Engineer: The target is an NTP transferase domain-containing protein from Acidobacteriota, possibly just one domain of it: MKTGLLLLSGGSGTRMGAPKHALAHPGGGSWGGHLVRVFAAVFPDGPVQVLGDPLPDHPDLPRLEDPREGPAVALRVWARADGPDVDRWWVAACDQVRWTPQRLTEWARIGEAADPEATHWVMALHGGHLQPLGGWLPDGFRPSLITSTTRSLMGLATALPHLAIPCDGPEWVDVDTPEERAEFEGGA

The starting design is a 68-residue minibinder: SLEESRERLRELRAELQGLIAKFLVRIEDYDGSEESRREIRDLLGQITETYQKYAAQAEEHERMAHNQ

How does it sit on the target?

Analyst: Every structure here, and every gain, loss or lack of change, is a computational estimate rather than a measurement. The binder lays two helices against a target helix and nearby strands. From its first helix, Ile20 and Phe23 meet the target's Pro166, with Phe23 also on Ile165. Tyr30 in the binder's loop and Arg37 in its second helix rest on target Ala113.

Further along that second helix, Arg41 meets target Ala114, Leu44 meets target Ala114 and Ile165, and Ile47 meets target Pro166. Binder Thr48 lies against the target's His162 and Leu163 and hydrogen-bonds to its Ala164 backbone, while binder Tyr51 covers target Leu125 and Leu130.

Engineer: Is predicted binding stronger or weaker for the F23M mutant?

Analyst: Much weaker. The binder's Phe23 ring lies against target Ile165 and Pro166, and with methionine there is no reliable placement of the binder. Methionine is also hydrophobic, so the flat, rigid shape of the ring may be what counts. The starting design remains the current lead.

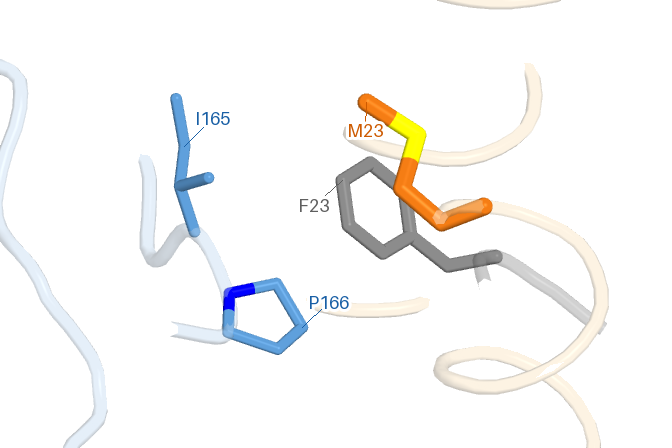
F23M beside target Ile165 and Pro166, with the old side chain gray, the new one orange and target residues blue. These views use one predicted model apiece and draw its polar contacts as dashes; the text counts only contacts that most of the models share.

Engineer: Is binding expected to be enhanced by T48V?

Analyst: No, it is predicted to be greatly diminished, and the binding mode becomes uncertain. Valine has nearly threonine's shape but carries a methyl in place of the hydroxyl. That probably costs the hydrogen bond to the target's Ala164 backbone. Threonine stays.

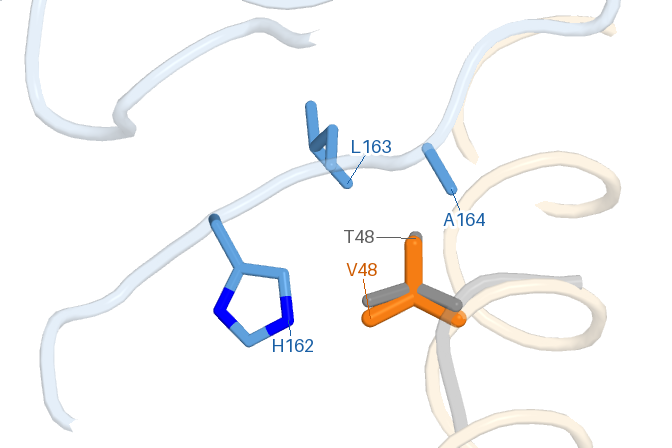
T48V laid onto the earlier design's pose, with target His162, Leu163 and Ala164.

Engineer: In the model, does L44Q tighten or loosen the complex?

Analyst: It loosens it severely, so the mutation is dropped. Binder Leu44 touches target Ala114 and Ile165, whereas the glutamine mutant has no dependable docked position. A long, polar side chain may be hard to accommodate against those nonpolar neighbours.

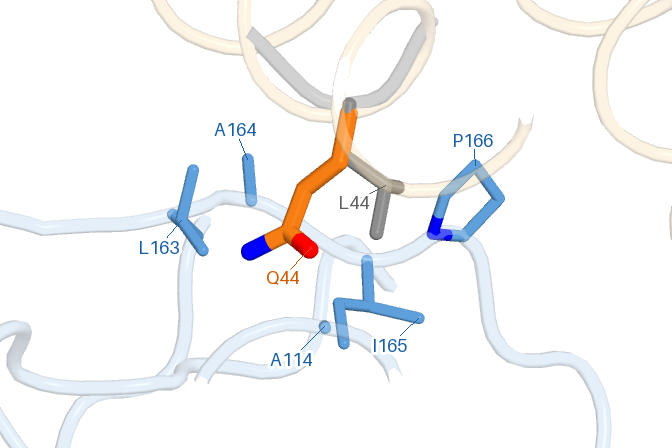
L44Q superimposed on the earlier pose, near target Ala114 and Leu163 through Pro166.

Engineer: Does the R37V mutant lose affinity?

Analyst: No, predicted affinity is about the same. Arginine rests on target Ala113 and valine only grazes it, which suggests that this contact contributes little. With no gain, the current lead keeps Arg37.

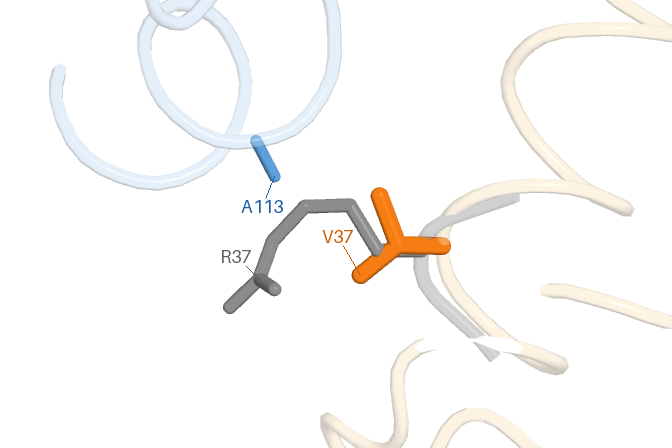
R37V next to target Ala113.

Engineer: Which word fits binding with F23Y, stronger or weaker?

Analyst: Stronger, by prediction. Tyrosine keeps an aromatic ring on target Pro166, though the contact with target Ile165 drops away. Elsewhere, binder Arg41 gains a hydrogen bond to the target's Ala114 backbone and binder Tyr51 gains one to its Leu130 backbone, while binder Leu44 leaves Ala114. The new hydroxyl has no evident target partner, so the benefit may come from a small shift in how the binder sits. This mutant becomes the current lead.

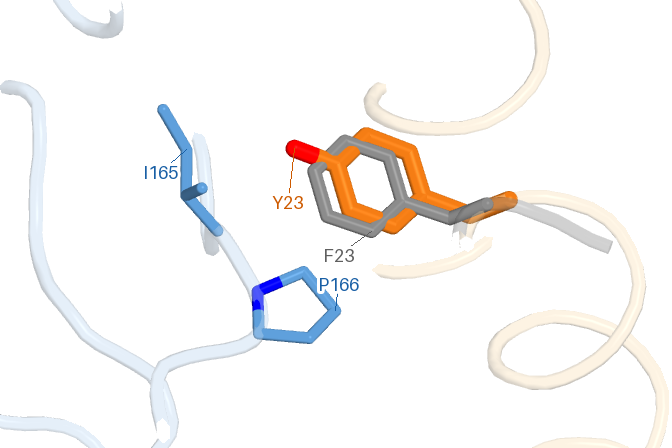
F23Y with target Ile165 and Pro166.

Engineer: Does R41K enhance binding from there?

Analyst: No, computed binding is sharply diminished. In the current lead, Arg41 hydrogen-bonds to the target's Ala114 backbone and His120, and leans on its Leu163. Lysine makes no lasting contact. Both are positively charged, so arginine's reach and its branched group of hydrogen-bond donors probably matter more than charge alone. Arginine is kept.

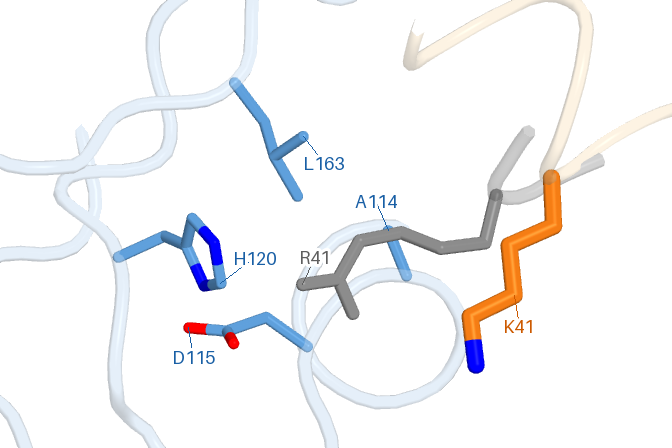
R41K among target Ala114, Asp115, His120 and Leu163.

Engineer: Does L44H make the modelled complex tighter or looser?

Analyst: Far looser. The current lead's Leu44 sits against target Ile165, but with histidine the model cannot place the binder with confidence. A rigid, polar ring may suit neither the space nor the nonpolar surface. The current lead is unchanged.

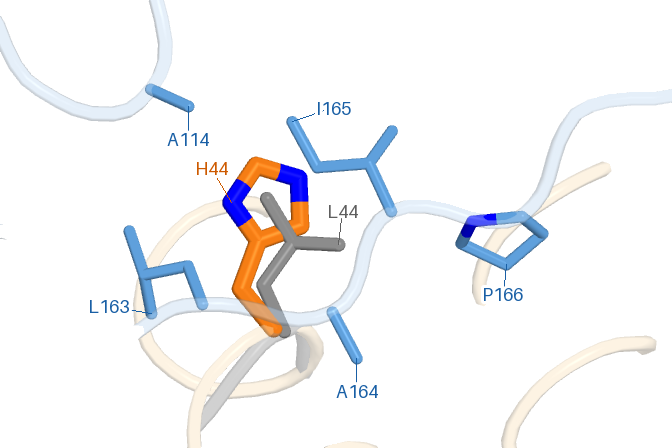
L44H laid onto the earlier pose, with target Ala114 and Leu163 through Pro166.

Engineer: Is affinity lost with R41Y?

Analyst: Yes, the predicted loss is large, and no trustworthy arrangement of the complex emerges. Tyrosine presumably cannot reproduce arginine's hydrogen bonds to target Ala114 and His120 with one hydroxyl on a stiff ring. The binder again keeps Arg41.

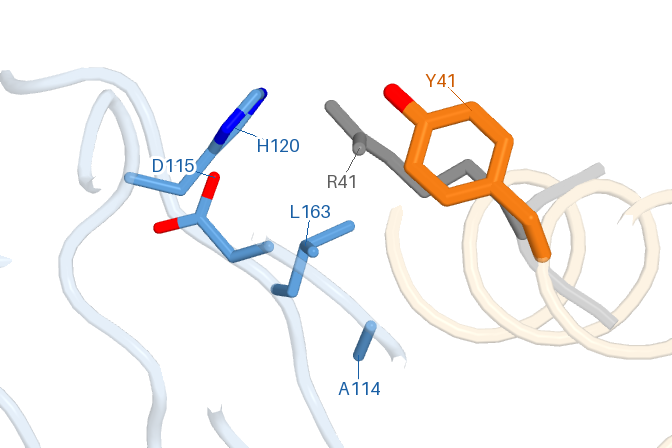
R41Y with target Ala114, Asp115, His120 and Leu163.

Engineer: Take L24H+A55V. Stronger or weaker?

Analyst: Predicted binding is stronger, and both mutations join the current lead. Neither original residue has a steady contact with the target. His24, in the binder's first helix, just brushes target Pro166, and Val55, in its second, still makes no lasting contact. Binder Tyr30 and Leu44 regain contact with target Ala113 and Ala114 respectively, while binder Tyr51 loses its backbone hydrogen bond. These contacts do not clearly explain the gain, and neither mutation can be credited alone.

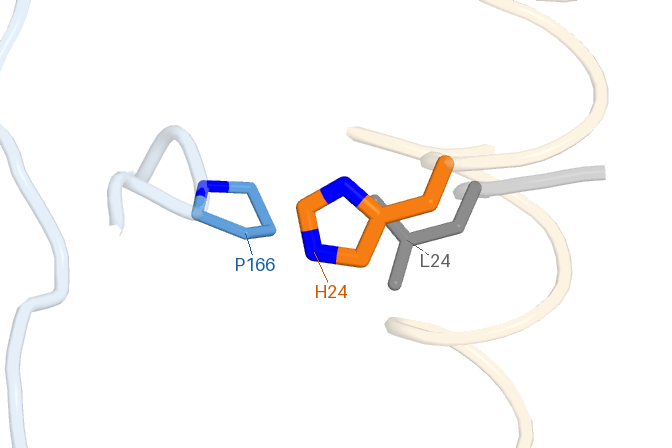
L24H beside target Pro166.

Engineer: Is binding enhanced in the Y23A mutant?

Analyst: No, it is diminished in the prediction. The current lead's Tyr23 covers target Ile165 and Pro166, and alanine reaches only the proline. Binder His24 settles on that proline too, binder Ile27 meets target Ile110, and binder Arg41 hydrogen-bonds to target His120. However, both Arg41 and Leu44 stop resting on target Ala114. The new contacts apparently do not make up for the ring, and tyrosine stays.

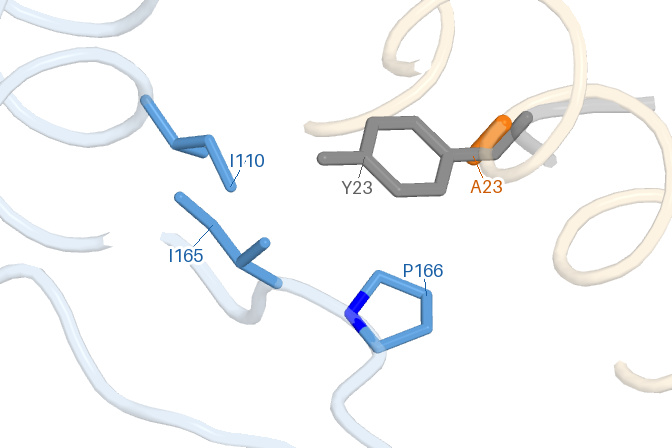
Y23A with target Ile110, Ile165 and Pro166.

Engineer: Does L44F+T48K tighten or loosen the computed complex?

Analyst: It loosens it greatly, leaving no credible pose, and neither mutation is kept. Phenylalanine may crowd the spot where binder Leu44 meets target Ala114 and Ile165. Lysine is unlikely to copy binder Thr48's short hydrogen bond to the target's Ala164 backbone. Either or both could be responsible.

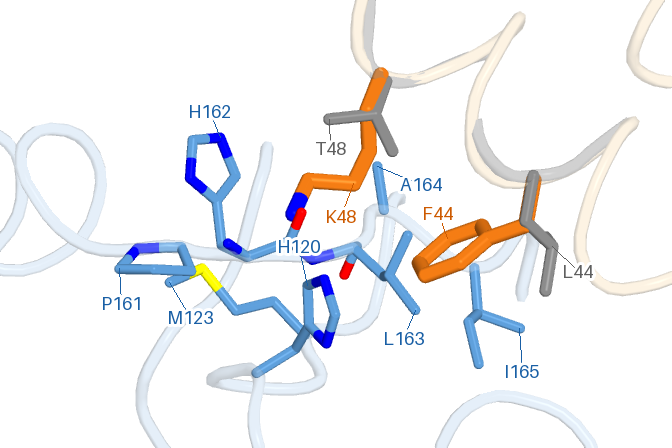
L44F+T48K superimposed on the earlier pose, with target His120, Met123 and Pro161 through Ile165.

Engineer: Does the Y23L+R37Q mutant give up any affinity?

Analyst: Yes, a great deal by prediction, so the current lead stands. Its Tyr23 lies on target Ile165 and Pro166 and its Arg37 on target Ala113, while the mutant's placement is too uncertain to read contacts from. Losing the ring is the likelier cause, since binder position 37 tolerates valine, but the pair does not separate the two effects.

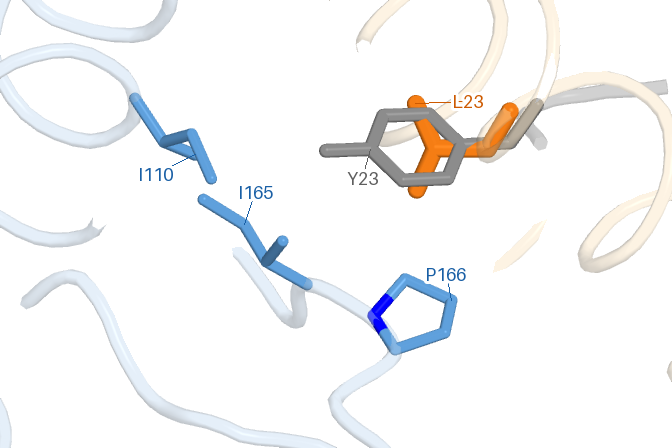
Y23L near target Ile110, Ile165 and Pro166.

Engineer: Would you call binding with Y30W stronger or weaker?

Analyst: Neither; it is predicted to be about equal. In the binder's loop, tryptophan keeps tyrosine's contact with target Ala113 and also reaches target Arg109. Binder Tyr51 recovers its hydrogen bond to the target's Leu130 backbone, but binder Leu44 loses target Ala114. The changes may offset each other, and Tyr30 stays.

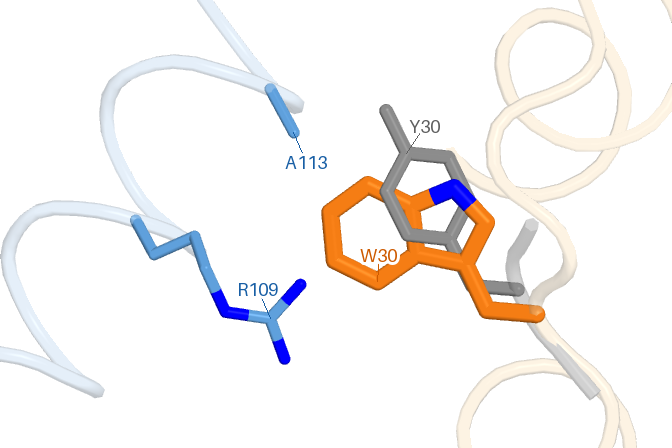
Y30W with target Arg109 and Ala113.

Engineer: Does L44A enhance binding?

Analyst: Yes, modelled binding is enhanced, and this mutant becomes the current lead. Leucine presses on target Ala114 and Ile165, whereas alanine only skims those two and target Leu163 and Ala164. The gains appear around it: binder Tyr30 meets target Arg109, binder Ile40 meets target Ala114, and binder Ile47 meets target Ala164. A small side chain plausibly lets the helix settle closer, which would also fit the poor results with glutamine, histidine and the phenylalanine-containing pair.

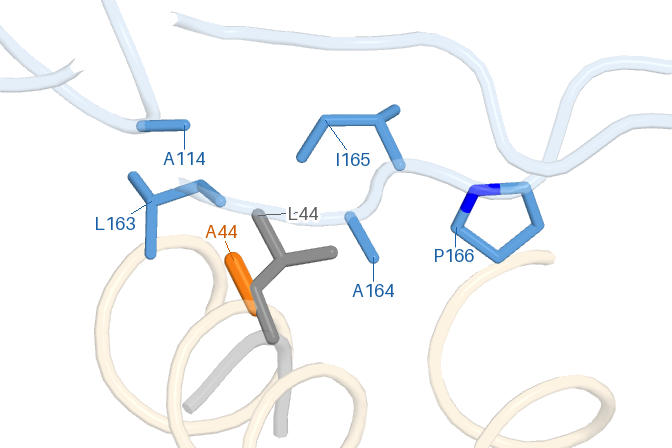
L44A facing target Ala114 and Leu163 through Pro166.

Engineer: In the model, is the complex tighter or looser with T48S?

Analyst: Much looser, so threonine is retained. Serine only grazes target His162, Leu163 and Ala164, and the backbone hydrogen bond is gone. Binder Ala44 gains contact with target Leu163, while binder Tyr30 loses target Arg109. Serine keeps the hydroxyl and valine keeps the branched shape, yet both fare badly. Threonine's methyl probably supplies packing while holding the hydroxyl in position.

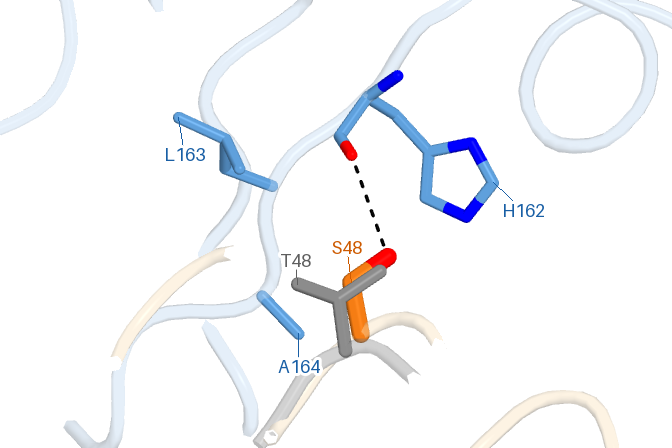
T48S with target His162, Leu163 and Ala164.

Engineer: Which design comes out best overall?

Analyst: The one carrying F23Y+L24H+L44A+A55V, which has a confidently modelled interface and is predicted to bind far better than the start: SLEESRERLRELRAELQGLIAKYHVRIEDYDGSEESRREIRDLAGQITETYQKYVAQAEEHERMAHNQ

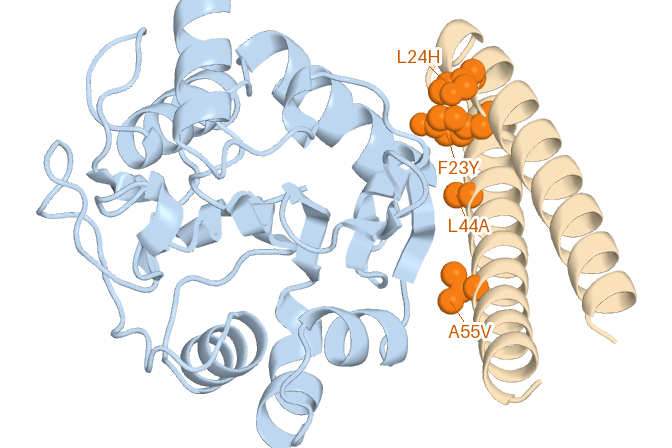
The whole final complex, with the target pale blue, the binder pale orange and the side chains that differ from the start as orange spheres.

Engineer: What does this target want from a binder?

Analyst: The predictions favor a close fit along the target strand from His162 to Pro166 and the helix bearing Ala113 and Ala114. On the binder, that means an aromatic ring at position 23, preferably tyrosine, over target Ile165 and Pro166. It also means arginine at 41, which ends up against target Ala114 and Pro116, a small alanine at 44, and threonine at 48 to bond with the target's Ala164 backbone.

Around these, the binder's Ile20, Ile27, Ile40, Ile47 and Tyr51 provide nonpolar contact and its Gln52 hydrogen-bonds to target His162, though no mutant tests them. Binder positions 30 and 37 look more tolerant, and His24 and Val55 are supported only as a pair. The predictions argue against removing the ring at 23, putting polar or bulky side chains at 44, and assuming that lookalikes can stand in for Arg41 or Thr48.